Antibody substitutions against a RelE/ParE family toxin

The surface this antibody covers spans helices and strands of a type II toxin-antitoxin system RelE/ParE family toxin from Eubacteriales, and mixes hydrophobic side chains with charged ones. All structures and binding outcomes here are computed, not measured.

Target: MAYSVIMLPAAEEDYREILRYLDRRFESPQAIRTLNQRLREALENLRETPRMYAFSTDEVLRQRGYHKFLIGNYVVLFQIDETNQVVEIYRIFHGSQNYAKYL

Starting antibody Fv: VH: QVQLVQSGPEVKKPGASVKVSCKASGYDFSDSYMSWVRQAPGQGLEWLGWIFTLIEFTNYAQKFQGRVTMTTDTSTSTASMELRSLRSDDTAVYYCARLLRLPIGGDGGYLPFFMDPWGQGTLVTVSS VL: DIQMTQSPVSLSASVGDRVTITCRASQSISRNLNWYQQKPGRAPKLLIYYASVLQTGGPSRFSGRGSETEFSLTISSLQPEDFATYYCQQASPSSSTFGQGTKLEIK

Structure prediction before any mutation:
């Protein structure tokens, strides 16, 4: 049975901020469309194969059970809720951020 | 004021497809979820799935997987649901509903979704 | 799928009565339960979400309680406009299911 994939509210807000930044700095509808497509495709893959992405290599995040993948320059952190068969997209950060300290 | 206005009634033969539309106003449609629910005559409510408009990501109820397609068009603020390979037991009123959830405020896991408001409903009749 | 069982299936009551409708989940759903009111020929309307939170503008005579597997909706003093069918809904993002409904009729 496939998993449900849901973005948690914090991840949705992270993503909204990224889209607002791209819109203001670059005025590129194509960049936004490409990022949306990459995110959608990744979430679709997680539905079928939630363990396809490795655990985070950061020790604190790994101990908390976070997995990660990339879309463009952004790191997407997620957890797998085996009990409810749900993949929860927890946060989305720019790859240059020291995001472990914000968790 | 949030409003959801659905397309008019449809009469279809078995084997056909139907597309029900739902025009939203009064909120940021492009950054929203929409849910679809149906109700057969004299029966209860049955959930079909939801779509997240921002990235057009869908989650369908297992019963309808493979027969249902949900889409959104942000230029017209319209959500659509297409049900294929219709059978007589697909006769129902089909509702769209804005799907909301609580803001972050609790521990872990997902927050509950709830539906508010609902569209007026679209009767789809499937008969030979 | 999580089964939601409402009881009673129908109920006759008089204006002014205290009415309680129950909803049982086949497995724990925490507090992820909503209540909807539906009048004949009308779309459902959200009444209570997250087991106990009354929707903005909803009448204070409605209250919800419960967690895990057992939930109830109480109308403290029934009014003429409360005669309707009530549905509970478990609100899982993976598979949302409704109870079969409780029809509340005038006695």
């Amino acid at each position: 049975m496939a998993y449900s994939v849901i973005m948690l509210p914090a991840a949705e807000e992270d993503y909204r901020e990224i889209l607002r930044y791209l819109d203001r700095r670059f005025e590129s509808p194509q960049a936004i469309r490409t990022l949306n497509q990459r995110l959608r495709e990744a979430l679709e893959n997680l539905r079928e194969t939630p363990r396809m992405y490795a655990f985070s290599t950061d020790e604190v995040l790994r101990q908390r059970g976070y997995h990660k993948f990339l879309i463009g320059n952004y790191v997407v952190l997620f957890q797998i809720d085996e009990t409810n068969q749900v993949v929860e997209i927890y946060r989305i950060f720019h790859g240059s951020q020291n995001y472990a300290k914000y968790l | 004021q949030v409003q959801l206005v659905q397309s008019g009634p449809e009469v279809k033969k078995p084997g056909a497809s139907v597309k029900v539309s739902c025009k939203a106003s009064g909120y940021d449609f492009s950054d929203s979820y929409m849910s679809w629910v149906r109700q057969a005559p004299g029966q209860g409510l049955e959930w079909l799935g939801w779509i997240f408009t921002l990235i057009e990501f869908t989650n369908y109820a297992q019963k309808f997987q493979g027969r249902v397609t949900m889409t959104t068009d942000t230029s017209t603020s319209t959500a659509s649901m297409e049900l294929r390979s219709l059978r007589s037991d697909d006769t129902a009123v089909y509702y769209c509903a804005r799907l909301l959830r609580l803001p972050i405020g609790g521990d872990g896991g997902y927050l509950p979704f709830f539906m508010d408001p609902w569209g007026q409903g679209t009767l789809v009749t499937v008969s030979s | 799928d999580i089964q939601m069982t409402q009881s009673p299936v129908s109920l006759s009551a008089s204006v002014g009565d205290r009415v309680t409708i129950t909803c049982r989940a086949s497995q724990s759903i925490s507090r992820n339960l909503n209540w909807y009111q539906q009048k004949p020929g009308r779309a459902p309307k959200l009444l209570i979400y997250y087991a106990s939170v009354l929707q903005t503008g909803g009448p204070s005579r409605f209250s919800g309680r419960g967690s895990e597997t057992e939930f109830s909706l109480t109308i403290s003093s029934l009014q003429p406009e409360d005669f309707a069918t009530y549905y509970c809904q478990q609100a899982s993002p993976s598979s949302s299911t409704f109870g079969q409904g409780t029809k509340l009729e005038i006695k």

Residues are numbered sequentially along each chain, not by an antibody scheme. At the start, heavy-chain CDR-H2 lies against the target's helices and a neighbouring strand, while CDR-H1 and CDR-H3 meet the target around Pro9, Glu12 and Arg16. Each round alters the reference, meaning the best design so far.

Round 1. Q: Does heavy-chain p.Phe52Ile/p.Phe113Tyr reduce predicted affinity for the target? A: Yes, sharply. Heavy-chain Phe52 rests against the target's Met7 and Glu12, whereas the smaller isoleucine only grazes Val5 and Met7. Heavy-chain Tyr113 gains contact with target Ile6, and new hydrogen bonds form elsewhere, but heavy-chain Arg101 leaves target Pro9. Losing the ring at 52 may be costly, though neither substitution is tested alone.

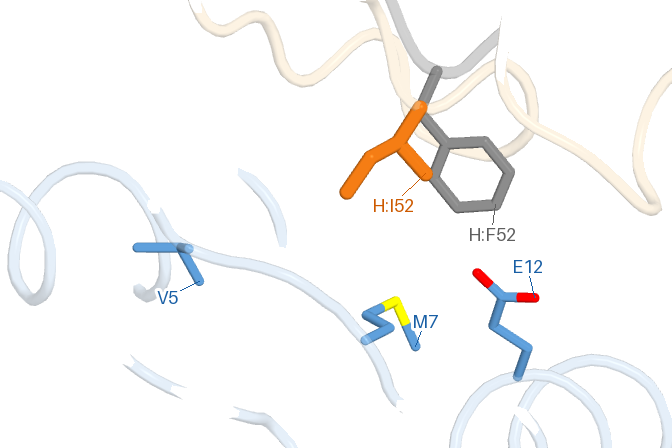
Heavy-chain p.Phe52Ile, with the old side chain gray, the new one orange, and target Val5, Met7 and Glu12 blue. Each close-up shows one of several predicted models, with close polar atoms joined by dashes; only those that persist from model to model count as bonds in the text.

Round 2. Q: Is predicted binding gained or reduced with heavy-chain p.Phe57Leu/p.Arg101Tyr? A: Greatly reduced, and the variant cannot be placed reliably on the target. In the reference, heavy-chain Phe57 nestles among target Val5, Leu43, Glu44 and Arg47, while heavy-chain Arg101 forms a salt bridge with target Glu12. Leucine offers less surface and tyrosine no positive charge, so either could be responsible.

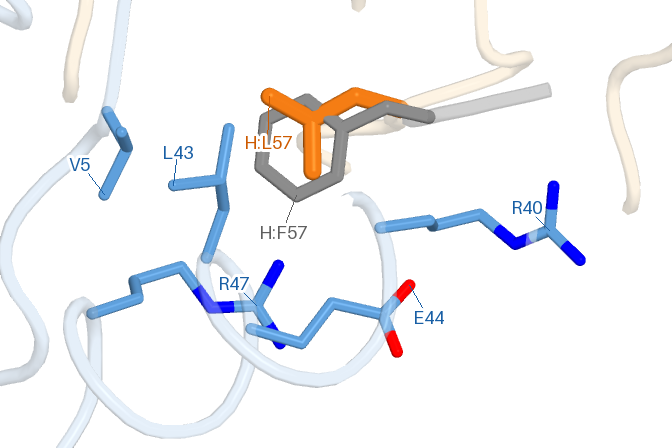
Heavy-chain p.Phe57Leu with target Val5, Arg40, Leu43, Glu44 and Arg47.

Round 3. Q: How would you characterise the modelled outcome of heavy-chain p.Glu56Asp? A: Essentially unchanged binding, so the reference stays. Both acids in this CDR-H2 position only brush target Arg40, which probably explains why shortening the side chain matters little. Elsewhere, heavy-chain Tyr110 gains a hydrogen bond to target Asn84, and heavy-chain Leu54 loses contact with target Tyr15.

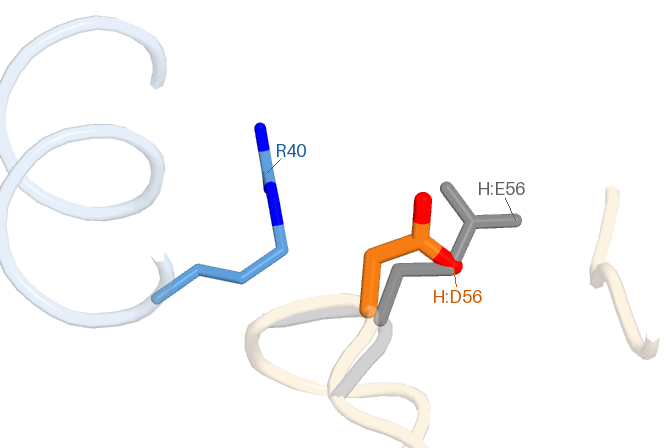
Heavy-chain p.Glu56Asp with target Arg40.

Round 4. Q: What is heavy-chain p.Leu54Val expected to do to binding? A: It impairs binding severely. Leucine lies against the target's helical Tyr15 and Leu19, while valine makes only glancing contact with Leu19 and Asn36. Heavy-chain Ile55 also slips off target Tyr15. Valine is hydrophobic too, but seems too short to fill this patch.

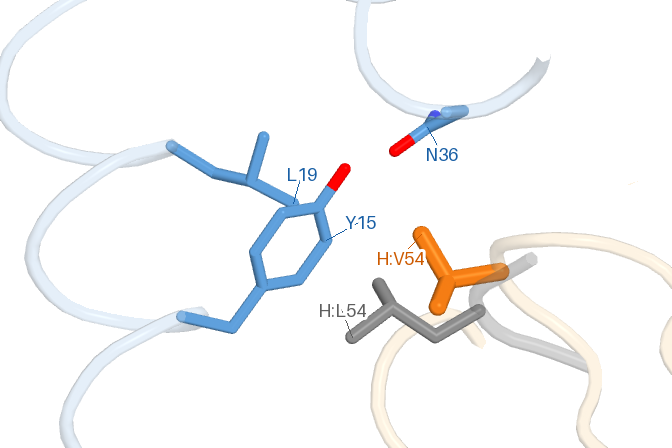
Heavy-chain p.Leu54Val with target Tyr15, Leu19 and Asn36.

Round 5. Q: How does heavy-chain p.Ile55Asn change predicted binding? A: It erodes it badly, leaving no dependable model of the complex. Isoleucine fits against target Tyr15, Asn36 and Leu39, and its backbone hydrogen-bonds to target Arg40. Asparagine is similar in size but polar, which probably suits this largely hydrophobic site poorly.

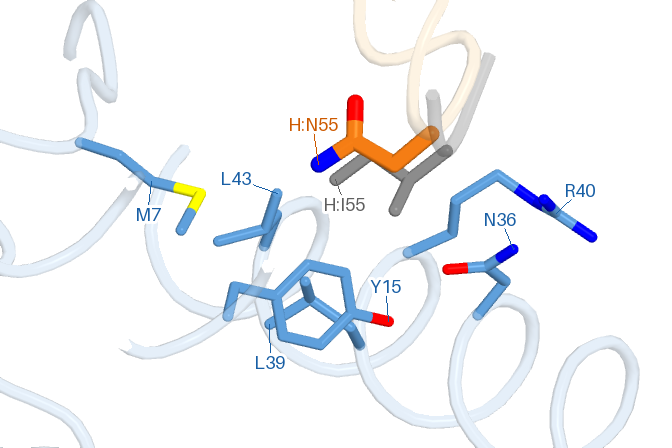
Heavy-chain p.Ile55Asn with target Met7, Tyr15, Asn36, Leu39, Arg40 and Leu43.

Round 6. Q: Is the heavy-chain p.Tyr33Asn/light-chain p.Ser94Ala variant predicted to bind more tightly or more loosely than the reference? A: Much more loosely. Heavy-chain Tyr33 leans on target Glu12 and hydrogen-bonds to it; asparagine scarcely reaches it. Heavy-chain Asp31 also stops resting against target Arg16. Light-chain residue 94 only skims the target near Ser4 in either form, so the tyrosine is the likelier loss, though this pair cannot prove it.

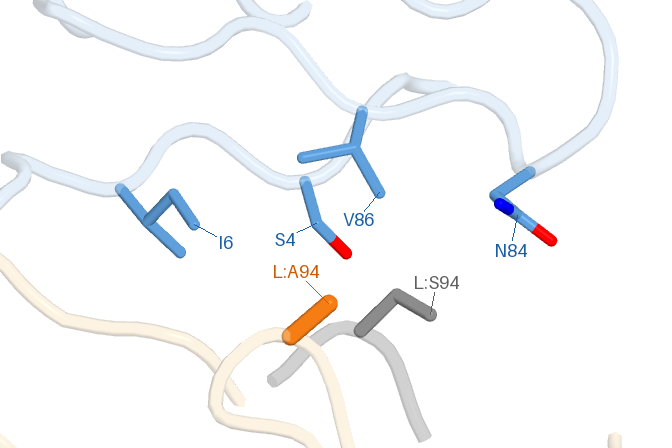
Light-chain p.Ser94Ala with target Ser4, Ile6, Asn84 and Val86.

Round 7. Q: Does heavy-chain p.Asn59Lys reduce predicted affinity? A: Yes, it reduces it. Asparagine sits loosely beside target Ser4 and Arg47, and lysine actually gains a hydrogen bond to Ser4. The contacts therefore do not explain the decline. One possibility is that a positive charge is unwelcome near the target's Arg47.

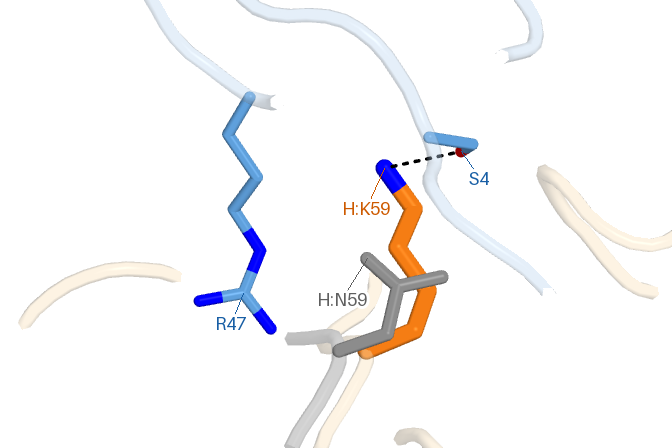
Heavy-chain p.Asn59Lys with target Ser4 and Arg47.

Round 8. Q: Is modelled binding gained or reduced with heavy-chain p.Phe57Val? A: Heavily reduced, with no trustworthy placement on the target. This time position 57 changes alone. Small, branched valine presumably cannot span the space that the ring fills between the target's strand residue Val5 and its helical Leu43, Glu44 and Arg47.

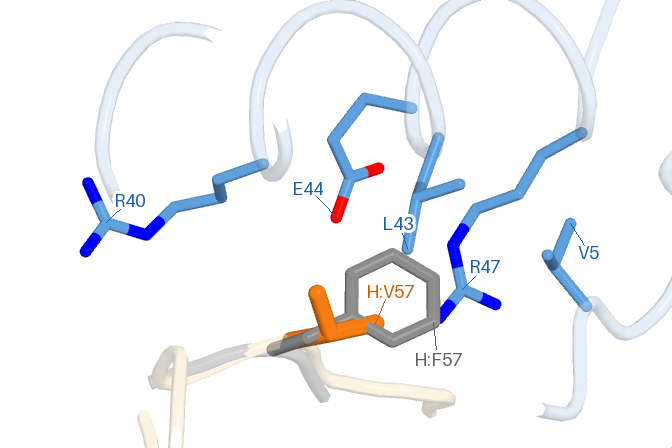
Heavy-chain p.Phe57Val with target Val5, Arg40, Leu43, Glu44 and Arg47.

Round 9. Q: How would you characterise the predicted outcome of heavy-chain p.Trp50Ala/p.Arg101Thr? A: Strongly impaired binding. Alanine gives up the tryptophan's contact with target Ile6. Threonine still meets target Pro9, but lacks the arginine's salt bridge to Glu12 and hydrogen bond to the Met7 backbone. Heavy-chain Tyr33 also abandons target Glu12 for that backbone. The damage cannot be divided between the two substitutions.

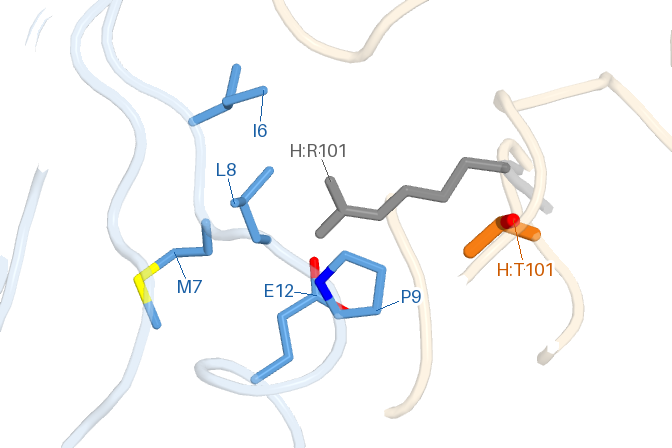
Heavy-chain p.Arg101Thr with target Ile6, Met7, Leu8, Pro9 and Glu12.

Round 10. Q: What is heavy-chain p.Asn59Ser expected to do to binding? A: It leaves binding about the same, and is not kept. Serine loses the asparagine's faint contact with target Ser4 and Arg47. Together with round 7, this suggests that the position contributes little and accepts a small neutral residue more readily than a long, positive one.

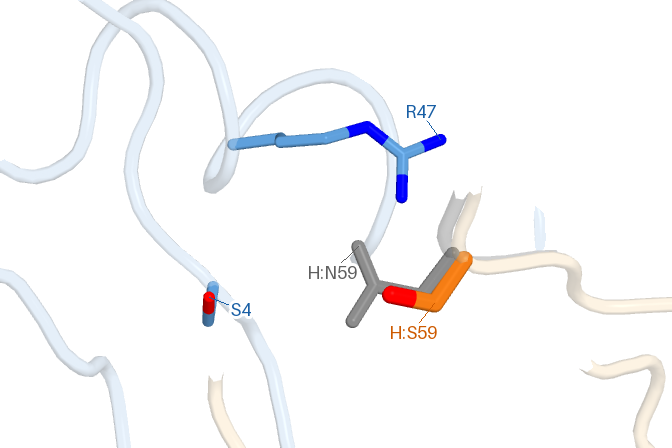
Heavy-chain p.Asn59Ser with target Ser4 and Arg47.

Round 11. Q: Briefly, how does heavy-chain p.Phe57Met/p.Thr58Asp change computed binding? A: It erodes it greatly. Aspartate keeps the backbone hydrogen bond to target Arg47 and adds a salt bridge to it. Methionine reaches target Met7 and Leu43 but gives up Val5, Glu44 and Arg47, and heavy-chain Leu54 and Ile55 lose contacts too. The added bridge apparently cannot offset a loosened CDR-H2, though aspartate alone is untested.

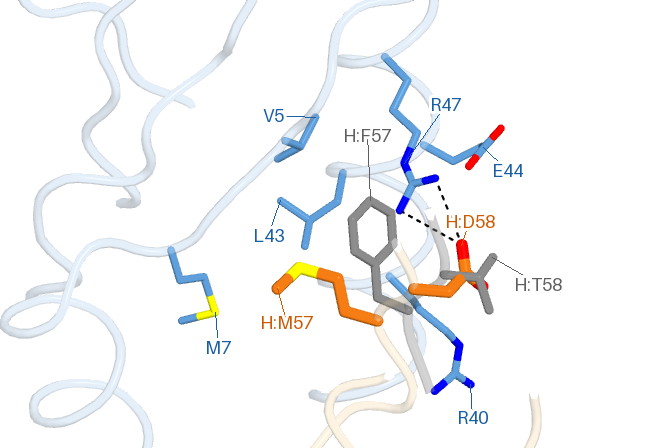
Heavy-chain p.Phe57Met/p.Thr58Asp with target Val5, Met7, Arg40, Leu43, Glu44 and Arg47.

Round 12. Q: Is the heavy-chain p.Tyr110Lys/light-chain p.Pro93Leu variant predicted to bind more tightly or more loosely than the reference? A: More tightly, and both substitutions enter the new reference. In CDR-H3, tyrosine only brushes target Ile6, Leu8, Asn84 and Glu88, whereas lysine settles against Glu88 and forms a salt bridge. Light-chain residue 93 grazes target Ile6 before and after. Charge pairing is a plausible reason, but the leucine may contribute as well.

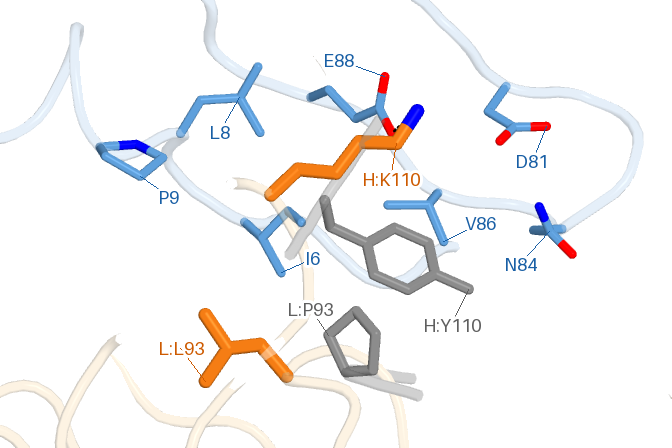
Heavy-chain p.Tyr110Lys/light-chain p.Pro93Leu with target Ile6, Leu8, Pro9, Asp81, Asn84, Val86 and Glu88.

Round 13. Q: Does heavy-chain p.Tyr33Leu/p.Lys110His reduce predicted affinity? A: Yes, drastically, and the bound arrangement becomes uncertain. Leucine cannot make the tyrosine's hydrogen bond to target Glu12. Histidine, shorter than lysine and mostly neutral, is a poorer partner for target Glu88. Either change, or both, could account for the result.

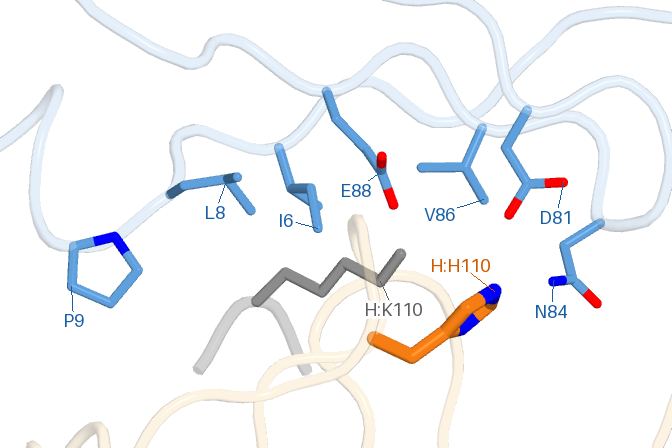
Heavy-chain p.Lys110His, laid onto the earlier design's pose, with target Ile6, Leu8, Pro9, Asp81, Asn84, Val86 and Glu88.

Round 14. Q: Is predicted binding gained or reduced with heavy-chain p.Ile55Thr/p.Arg101Thr? A: Steeply reduced, with no convincing complex. Threonine at 55 is branched like isoleucine, but brings a hydroxyl to the site lined by target Tyr15 and Leu39. Threonine at 101 has no charge to offer target Glu12. Both look unfavorable, but their effects are not separated.

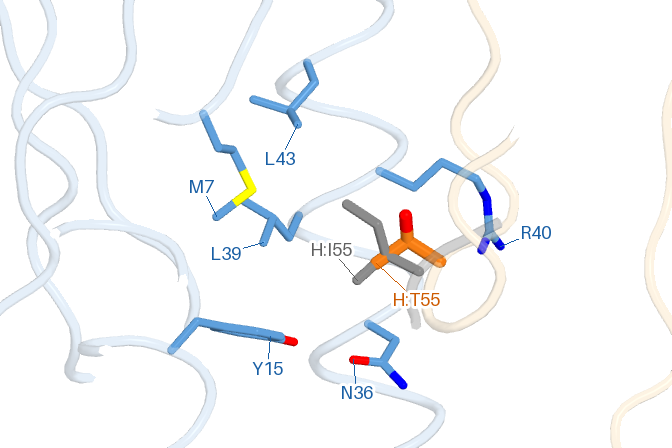
Heavy-chain p.Ile55Thr, laid onto the earlier design's pose, with target Met7, Tyr15, Asn36, Leu39, Arg40 and Leu43.

Round 15. Q: How would you characterise the modelled outcome of heavy-chain p.Met34Val? A: Improved binding, and the substitution joins the reference. Neither side chain has lasting contact with the target, so direct contacts do not explain the gain. This CDR-H1 position usually points into the antibody's core, and valine might adjust how neighbouring heavy-chain Tyr33 is presented.

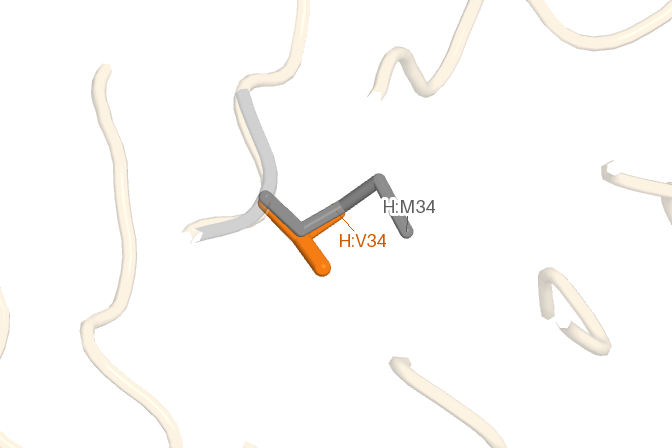
Heavy-chain p.Met34Val, with no target residue close enough to be drawn.

Round 16. Q: What is heavy-chain p.Leu111Arg expected to do to binding? A: It leaves binding roughly unchanged, and leucine stays. Leucine covers target Ile6, Leu8 and Pro9, while arginine retains only Pro9. Light-chain Leu93 takes up contact with target Ile6. At target Glu88, a backbone hydrogen bond from heavy-chain Gly109 gives way to the heavy-chain Lys110 salt bridge, which is missing from the current reference's model. These exchanges may cancel out.

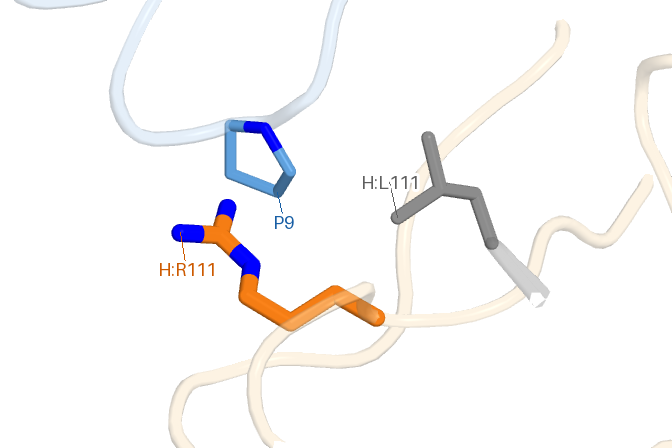
Heavy-chain p.Leu111Arg with target Pro9, the old binder laid onto the new pose.

Round 17. Q: In short, how does heavy-chain p.Arg101Ile change predicted binding? A: It erodes it profoundly. Arginine lies along target Pro9 and Glu12, pairs with the Glu12 charge and hydrogen-bonds to the Met7 backbone. Isoleucine merely brushes Glu12. Made alone, this substitution shows that the position matters, probably because it needs both reach and positive charge.

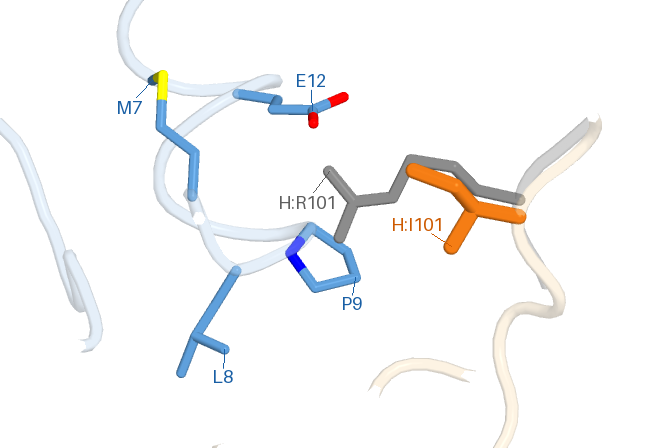
Heavy-chain p.Arg101Ile with target Met7, Leu8, Pro9 and Glu12.

Round 18. Q: Is the heavy-chain p.Tyr33Thr variant predicted to bind more tightly or more loosely than the reference? A: Far more loosely. Tyrosine supplies both a ring and a hydrogen bond to target Glu12, while threonine has no consistent contact with the target. A hydroxyl apparently needs the ring to carry it far enough, which also fits rounds 6 and 13.

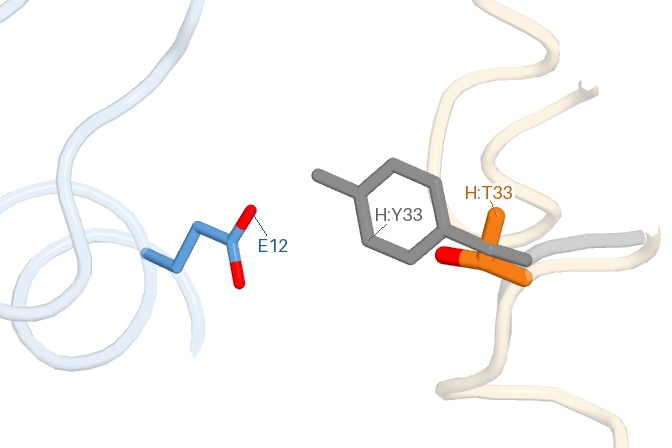
Heavy-chain p.Tyr33Thr with target Glu12.

The best design overall is the reference from round 15, carrying heavy-chain p.Met34Val/p.Tyr110Lys and light-chain p.Pro93Leu. It is predicted to bind better than the starting antibody, and its interface is modelled with confidence.

Final design: VH: QVQLVQSGPEVKKPGASVKVSCKASGYDFSDSYVSWVRQAPGQGLEWLGWIFTLIEFTNYAQKFQGRVTMTTDTSTSTASMELRSLRSDDTAVYYCARLLRLPIGGDGGKLPFFMDPWGQGTLVTVSS VL: DIQMTQSPVSLSASVGDRVTITCRASQSISRNLNWYQQKPGRAPKLLIYYASVLQTGGPSRFSGRGSETEFSLTISSLQPEDFATYYCQQASLSSSTFGQGTKLEIK

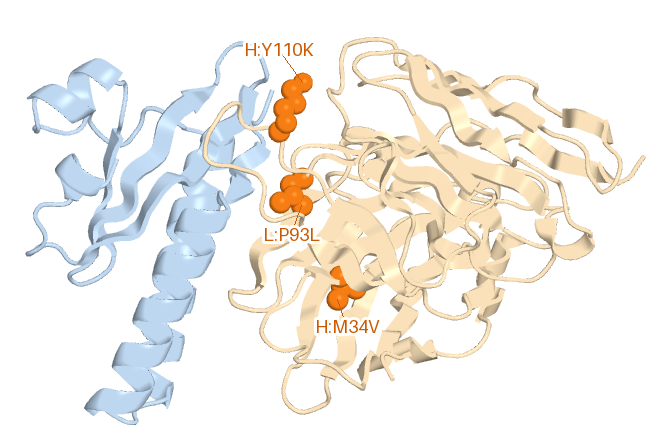
The whole final complex, with the target pale blue, the binder pale orange and side chains that differ from the start as orange spheres.

What does this target want from a binder? The predictions favor a close hydrophobic fit to its helices: heavy-chain Leu54 against target Tyr15 and Leu19, heavy-chain Ile55 against target Tyr15, Asn36 and Leu39, and the heavy-chain Phe57 ring between target Val5 and the helix bearing Leu43. They also favor meeting target Glu12 with both a long, positive side chain and a hydrogen-bonding ring, heavy-chain Arg101 and Tyr33. Heavy-chain Asp31 pairs with target Arg16 throughout the retained designs' starting and final models, but its importance is untested.

Toward the edges, the predictions favor heavy-chain Lys110 near target Glu88 together with light-chain Leu93, although that salt bridge comes and goes, and valine at heavy-chain 34 behind the interface. Heavy-chain positions 56, 59 and 111 tolerate some change. The predictions argue against smaller side chains at heavy-chain 33, 54 and 57, polar ones at 55, uncharged ones at 101 and lysine at 59, and against giving up a good hydrophobic fit for an extra polar contact.